# Reading an Antibody Interface on a Muconolactone Isomerase Domain, Swap by Swap

## The target and its site

The target was a bacterial muconolactone isomerase domain-containing protein; muconolactone isomerases are known for helping bacteria break down aromatic compounds. The binder was an antibody Fv, a paired heavy-chain and light-chain variable domain. Residues are numbered sequentially along each chain shown.

Target sequence: MILLGISKYPMQSAKEVAKRVMEIPRLPDNIKGKGNYAYTTKEGSVGLVIYEFDSSKADEAIEQINGAYWRFYDVPGLSYELIHCSKARDAAKRFLELS

Starting design: VH: QVQLVQSGAEVKKPGSSVKVSCKASGGTSGPYAISWVRQAPGQGLEWMGWIIVISGFANYAQKFQGRVIITADESSNTAYMELNSLKSEDTAVYYCAKLTPVGDDDNPLFRVYALGIWGQGTMVTVSS VL: DIVLTQTPLSLPVSLGDQASISCRSSQSLQDSNDNAVLHWYLQKPGQSPKLLIYKTSNRASGVPDRFSGSGSGTDFTLKISRVEAEDLGVYFCSQETRTREYTFGAGTKLELK

This is the structural model for those sequences.
Amino acid sequence: MILLGISKYPMQSAKEVAKRVMEIPRLPDNIKGKGNYAYTTKEGSVGLVIYEFDSSKADEAIEQINGAYWRFYDVPGLSYELIHCSKARDAAKRFLELS
Amino acid sequence: QVQLVQSGAEVKKPGSSVKVSCKASGGTSGPYAISWVRQAPGQGLEWMGWIIVISGFANYAQKFQGRVIITADESSNTAYMELNSLKSEDTAVYYCAKLTPVGDDDNPLFRVYALGIWGQGTMVTVSS
Amino acid sequence: DIVLTQTPLSLPVSLGDQASISCRSSQSLQDSNDNAVLHWYLQKPGQSPKLLIYKTSNRASGVPDRFSGSGSGTDFTLKISRVEAEDLGVYFCSQETRTREYTFGAGTKLELK
């Protein structure tokens, strides 16, 4: 199962984000990081992280990932989304099977 | 390169307290944490706890919970370790060490640390 | 609650020998993304410890390639292919938990016969 984490925060919150990331435990080893990307806009920083885990343990994994993001709840201007994704090949294959 | 310089050796009586300082110099970029580790004469290394200097957030080893107080002063880049109710078995060299990220993982939720930079050590002798 | 058990506690060698030091963990240290979070430190006589190997098998900056680390799960090994005089001292294995808590093995003293 693939989960995309998108985080956004204004640059004036970057120091507070950096402080909090040092306080957070590592994710359990059944959750794999498949990419970590960032870019800057006029509104601030955007972080993109790809998480992968076994679908049989999805509830536990999602709870752990969301718990890590909740550590930033009151950082001014910070928001995040966790989005379930499929590999493009698997999505295309499923479409062909339905047609 | 970051260097850690500790305060000088101390001789203390049982029941007293000691406070050791650890100053980081040579430029630290961004937030960092200082760990405290002690070594009794002829013995191994024993982790006591660490502190994130900019926030004052500290994590303590269970053995030292309630006896050790780790603090920091961000403006001077200095961490402190205070050990109370000293006993002769607390005679040791006390090291500070900076938590250093290791490997190429730039995602903090998967980041691994090691004790990459060590101070010179501070000998604390507890005797009557 | 993780205990690291090192063997041997003392390892007498002649210069040029191969040396092998074992570290056994009471619990698996496996990191699902990479090598287990097990590190090795060298403390030379009269000096502070220095990081030697991180995450099981990765040499720290400036560490000669005669040092190698290996292992998985609960069993880890540090090897020195040809011992030099500068390698003498005490070797410690160490681990980091997910909550950034640290423990050390008791140490292995590498010394001349």

The site combined a helical face (K15, A18, K19, V21, M22, E23, A68, Y69, F72), a loop from I24 to I31, and strand residues K32, G33, N36, V49 and Y51. It therefore offered greasy patches, several positive charges and exposed backbone. At the start, heavy-chain CDR-H1 and CDR-H2 lay over the helix at K15 to E23, CDR-H3 reached the loop and strands, and light-chain CDR-L3 gathered around R26.

Structures and binding effects alike were computed with a model, not measured, so whether any of these designs really binds is unknown. Each mutant was compared with the current lead, the best design so far.

## 1. Heavy-chain I54F with light-chain N35G

This double mutant was predicted to be advantageous and became the current lead. In CDR-H2, I54 had rested against target K15 and K19; F54 kept only K19. In CDR-L1, neither N35 nor G35 had a steady target contact. The contacts do not explain the gain, and the two swaps cannot be credited separately.

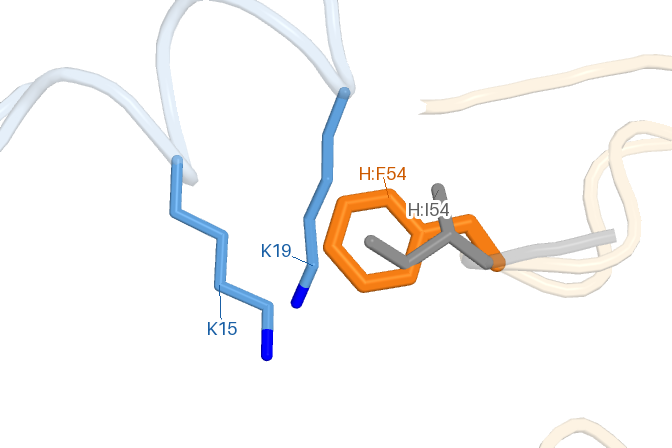
Close-up of heavy-chain I54F, old side chain gray and new one orange, with target K15 and K19 in blue. Throughout, dashed lines are the polar contacts of just the one model drawn; the description keeps to bonds found in a majority of the models.

## 2. Heavy-chain F110H

The swap was predicted to be tolerated, with no real change, so the lead stayed in place. In CDR-H3, F110 had nestled among target L27, I31, K32, G33 and Y51. H110 kept L27 and Y51, and its side chain hydrogen-bonded to the backbone of I31. That polar contact may have offset the lost packing.

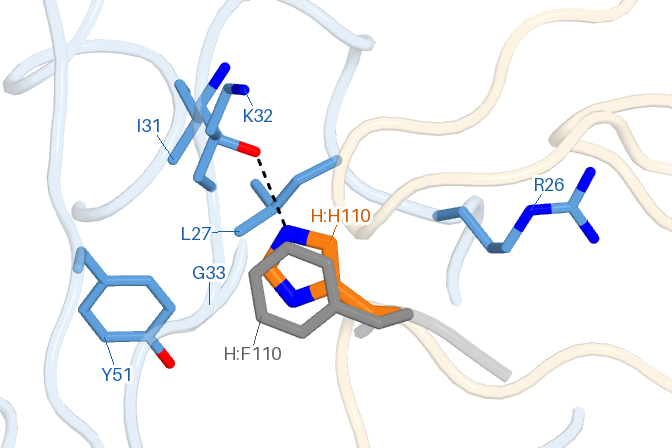
Close-up of heavy-chain F110H with target R26, L27, I31, K32, G33 and Y51.

## 3. Light-chain R98E

This mutant underperformed the current lead in silico and was set aside. R98, in CDR-L3, had paired backbone to backbone with target R26, used its side chain to hydrogen-bond to the R26 backbone, and covered R26, L27 and P28. E98 kept the backbone pairing but touched only P25 and R26. Losing the side-chain hydrogen bond probably hurt, even though glutamate's charge is opposite to that of R26.

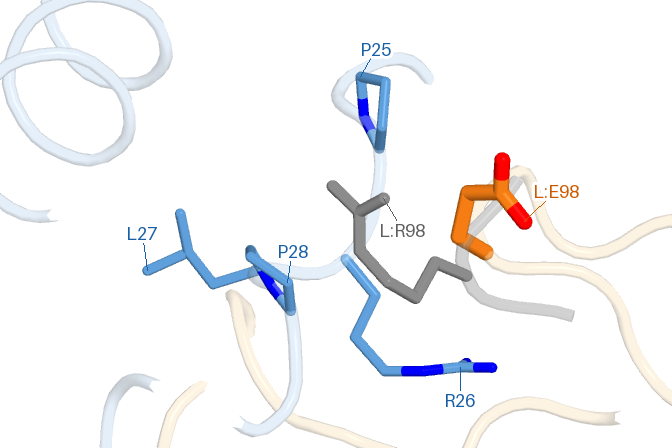
Close-up of light-chain R98E with target P25, R26, L27 and P28.

## 4. Heavy-chain F110L

Here the mutant outperformed the lead in silico and replaced it. F110 had touched target L27, I31, K32, G33 and Y51, whereas L110 held only L27 and K32. Elsewhere, heavy-chain E74 formed a salt bridge with K15, while N107 lost its packing against N36. Leucine's smaller greasy side chain may simply have suited this spot, but the contact list alone does not account for the gain.

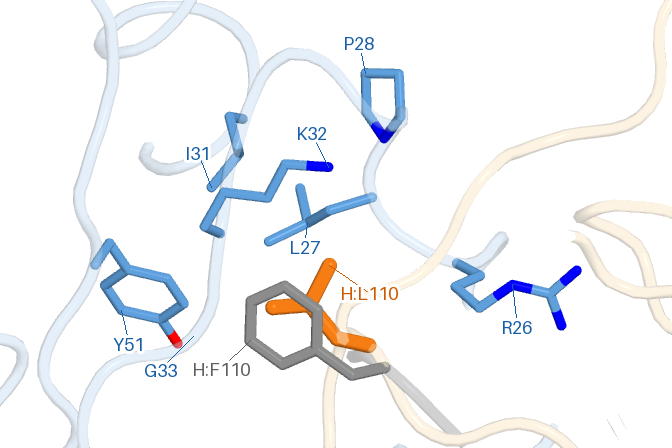
Close-up of heavy-chain F110L with target R26, L27, P28, I31, K32, G33 and Y51.

## 5. Light-chain T97Y

The swap was predicted to be severely damaging, and the lead was kept. T97, in CDR-L3, had made a hydrogen bond from its own backbone to target R26. Y97 only grazed R26, and the bond was gone. Tyrosine is much bulkier than threonine, so crowding may have disturbed the backbone. Heavy-chain contacts with A18 and K19 were lost too.

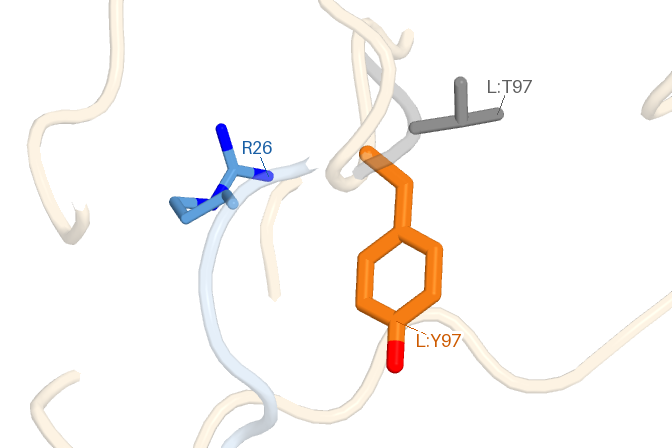
Close-up of light-chain T97Y with target R26.

## 6. Heavy-chain F54I

Restoring isoleucine in CDR-H2 was predicted to be neutral, and the lead did not change. F54 had lain against target K15 and K19; I54 kept K15 alone. Both side chains are greasy and sizable, which may be why either served here. Because position 110 had changed in the meantime, this does not settle what produced the gain in the first double mutant.

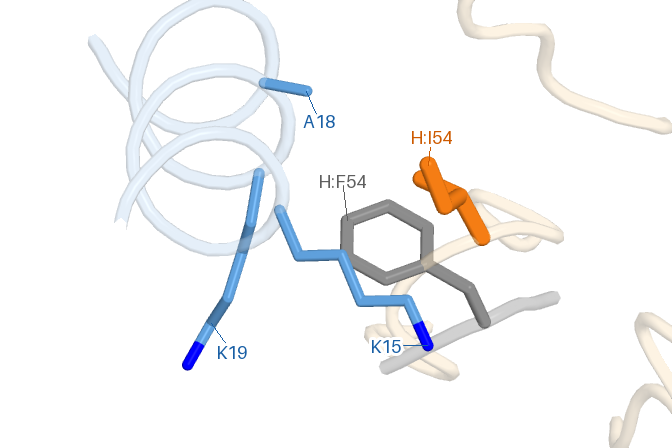
Close-up of heavy-chain F54I with target K15, A18 and K19.

## 7. Heavy-chain D106S with heavy-chain Y113Q

Together, these CDR-H3 swaps were predicted to be severely damaging, so neither was carried forward. D106 had hydrogen-bonded to target N36 through both its backbone and its side chain; S106 made only slight contact there. Y113 had rested on M22, which Q113 did not reach. Either loss could matter, and this mutant cannot apportion the blame.

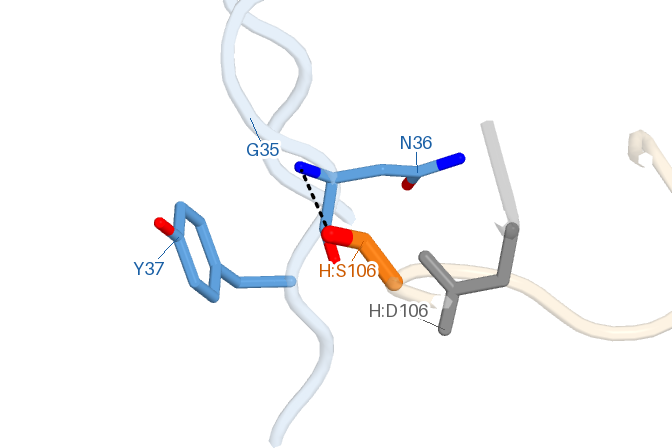
Close-up of heavy-chain D106S with target G35, N36 and Y37.

## 8. Heavy-chain R111E

This mutant was predicted to be damaging, and the lead stood. R111, in CDR-H3, had made only slight contact with target V21 and R26, and E111 kept a faint touch on R26. Opposite charges near R26 might have been expected to help, yet they brought no predicted benefit. Heavy-chain contacts with the helix also rearranged, but the contacts do not clearly explain the drop.

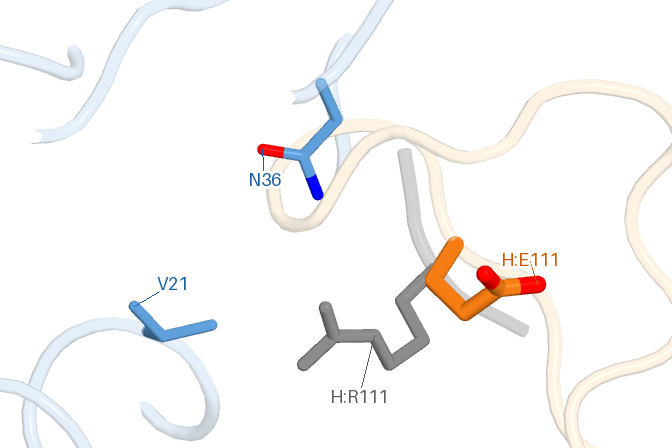
Close-up of heavy-chain R111E with target V21 and N36.

## 9. Heavy-chain L109I with light-chain D31A

The pair far underperformed the lead in silico and was dropped. L109, in CDR-H3, had paired with the L27 backbone and packed against target L27, Y69 and F72. I109 kept the pairing and L27 but exchanged Y69 and F72 for Y51. In CDR-L1, D31 had hydrogen-bonded through its backbone to D29; A31 merely lay against D29. Changed packing at 109 may have contributed, but the swaps were not separated.

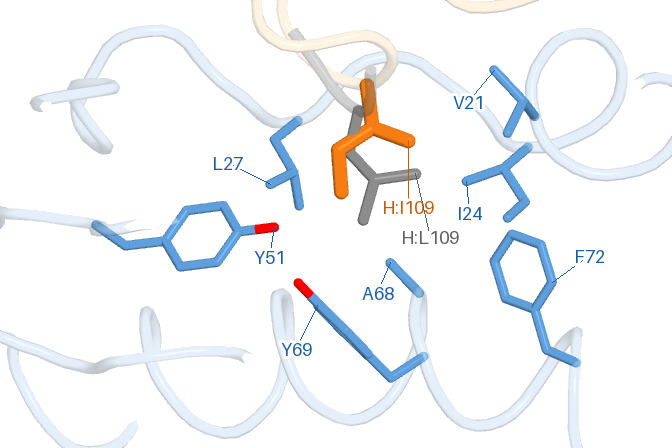
Close-up of heavy-chain L109I with target V21, I24, L27, Y51, A68, Y69 and F72.

## 10. Heavy-chain R111H with light-chain R98Y

This combination was predicted to be severely damaging, leaving the lead unchanged. H111 retained a faint touch on target R26 but lost the one on V21. Y98 kept the backbone pairing with R26 and some packing there, but lost P28 and the side-chain hydrogen bond to the R26 backbone. That lost bond is a plausible factor, though the two swaps' shares remain unknown.

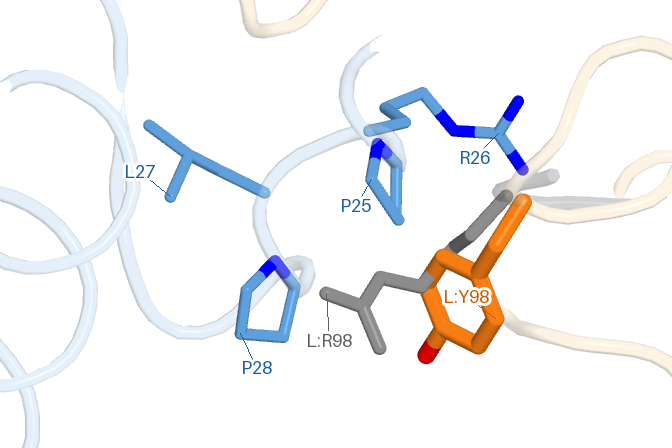
Close-up of light-chain R98Y with target P25, R26, L27 and P28.

## 11. Heavy-chain N107S

The swap was predicted to be advantageous, and this mutant became the current lead. N107, in CDR-H3, had only brushed several strand residues of the target, whereas S107 settled against N36 and V49. Nearby, the heavy-chain R111 backbone gained a hydrogen bond to R26, and L110 exchanged K32 for Y51. Serine's smaller size may have allowed a closer fit.

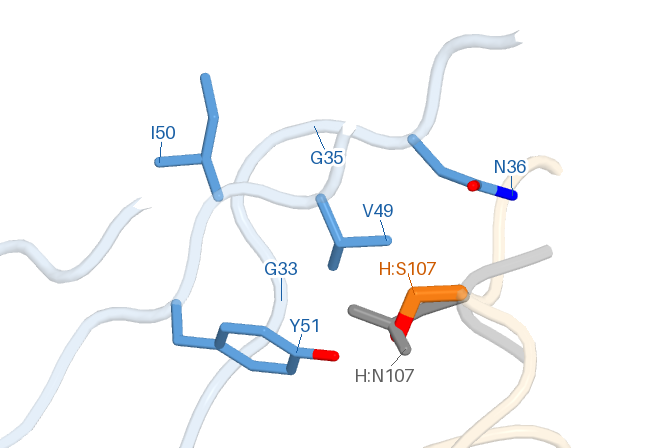
Close-up of heavy-chain N107S with target G33, G35, N36, V49, I50 and Y51.

## 12. Light-chain R100P

This mutant was predicted to be severely damaging and was not kept. The R100 side chain, in CDR-L3, had hydrogen-bonded to the backbone of target V21, M22 and I24 while lying against M22. P100 had no steady target contact, and the whole modelled binding arrangement shifted. Proline's side chain cannot form such hydrogen bonds, which probably explains much of the loss.

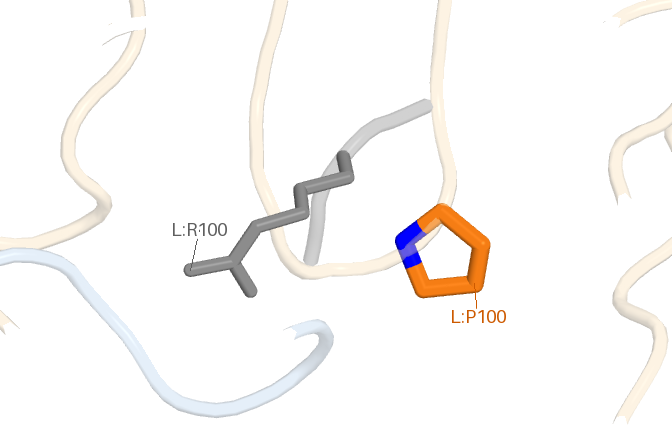
Close-up of light-chain R100P, with the old binder laid onto the new pose and no target residue close enough to be drawn.

## 13. Light-chain S32M

Predicted to be tolerated, this CDR-L1 swap left the lead where it was. S32 had only skimmed target K32, and M32 did little more, adding a light touch on R26. Neighboring light-chain D31 exchanged its packing against D29 for a backbone hydrogen bond to K32. With so little contact before or after, a flat result is unsurprising.

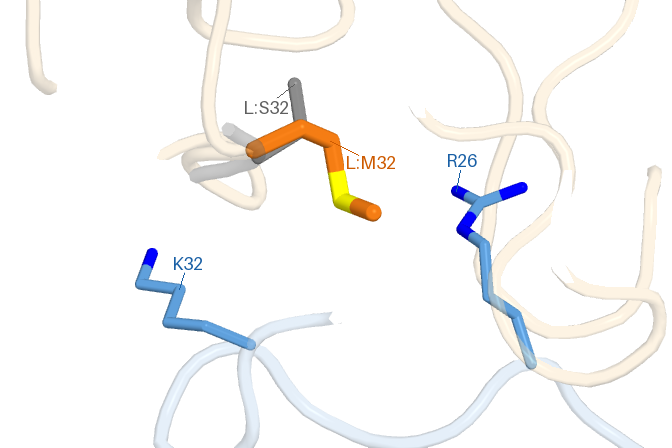
Close-up of light-chain S32M with target R26 and K32.

## 14. Heavy-chain Y32I with heavy-chain L109I

The two swaps together were predicted to be severely damaging, and the lead was retained. Y32, in CDR-H1, had lightly touched target M22; I32 made no steady contact. I109 kept its backbone pairing with L27 and its packing against L27 and Y69, but traded F72 for Y51. Contacts with A18 and K19 were also lost. Which swap did more harm cannot be told.

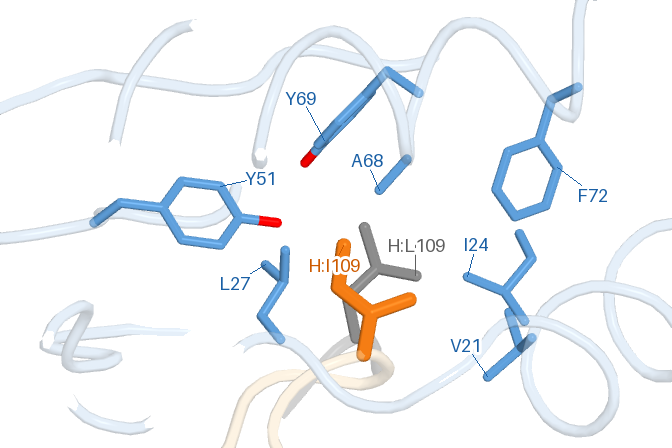
Close-up of heavy-chain L109I with target V21, I24, L27, Y51, A68, Y69 and F72.

## 15. Heavy-chain Y113I

Made alone, this CDR-H3 swap far underperformed the lead in silico. Y113 had rested on target M22, and I113 still did, so simple contact was not enough. The loss of the aromatic ring may be what mattered. Contacts from heavy-chain P31 to A18, S55 to K19 and L109 to F72 also disappeared.

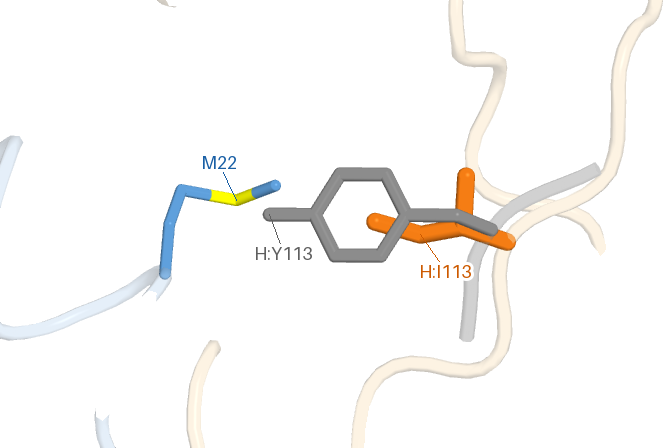
Close-up of heavy-chain Y113I with target M22.

## The overall best design

The N107S mutant remained the overall best, predicted to be far better than the start. It carried heavy-chain I54F, N107S and F110L, plus light-chain N35G.

Final design: VH: QVQLVQSGAEVKKPGSSVKVSCKASGGTSGPYAISWVRQAPGQGLEWMGWIIVFSGFANYAQKFQGRVIITADESSNTAYMELNSLKSEDTAVYYCAKLTPVGDDDSPLLRVYALGIWGQGTMVTVSS VL: DIVLTQTPLSLPVSLGDQASISCRSSQSLQDSNDGAVLHWYLQKPGQSPKLLIYKTSNRASGVPDRFSGSGSGTDFTLKISRVEAEDLGVYFCSQETRTREYTFGAGTKLELK

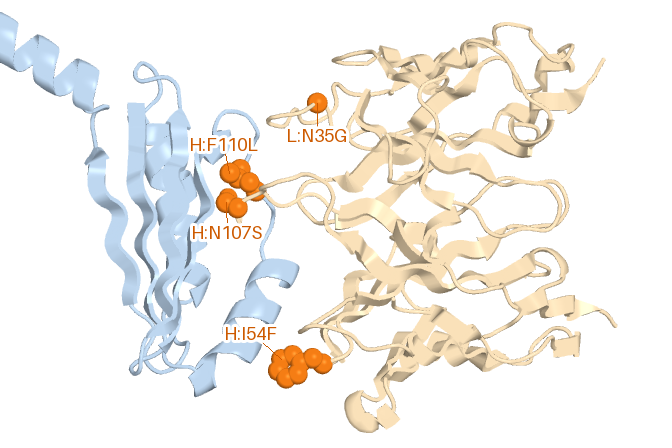
The whole final complex, with the target pale blue, the binder pale orange and the side chains that differ from the start shown as orange spheres.

## What this target wants from a binder

The predictions favor a light-chain CDR-L3 that holds the target's R26 loop closely. They favor a modest side chain such as threonine at 97, and arginine at 98 and 100, where its side chain can hydrogen-bond to target backbone. Tyrosine at 97, glutamate at 98 and proline at 100 are best avoided; tyrosine at 98 is doubtful, having been tried only in a pair.

In heavy-chain CDR-H3, the predictions favor tyrosine at 113 over isoleucine, leucine at 110 over phenylalanine, and serine at 107 over asparagine. Keeping aspartate at 106 and leucine at 109 looks prudent, but their replacements were tested only alongside other swaps. Position 54 accepted phenylalanine or isoleucine, and light-chain 32 accepted serine or methionine.

Finally, a positively charged surface did not reward every added acid: glutamate was predicted to be damaging at both light-chain 98 and heavy-chain 111. What a side chain already does at its position deserves as much attention as its charge.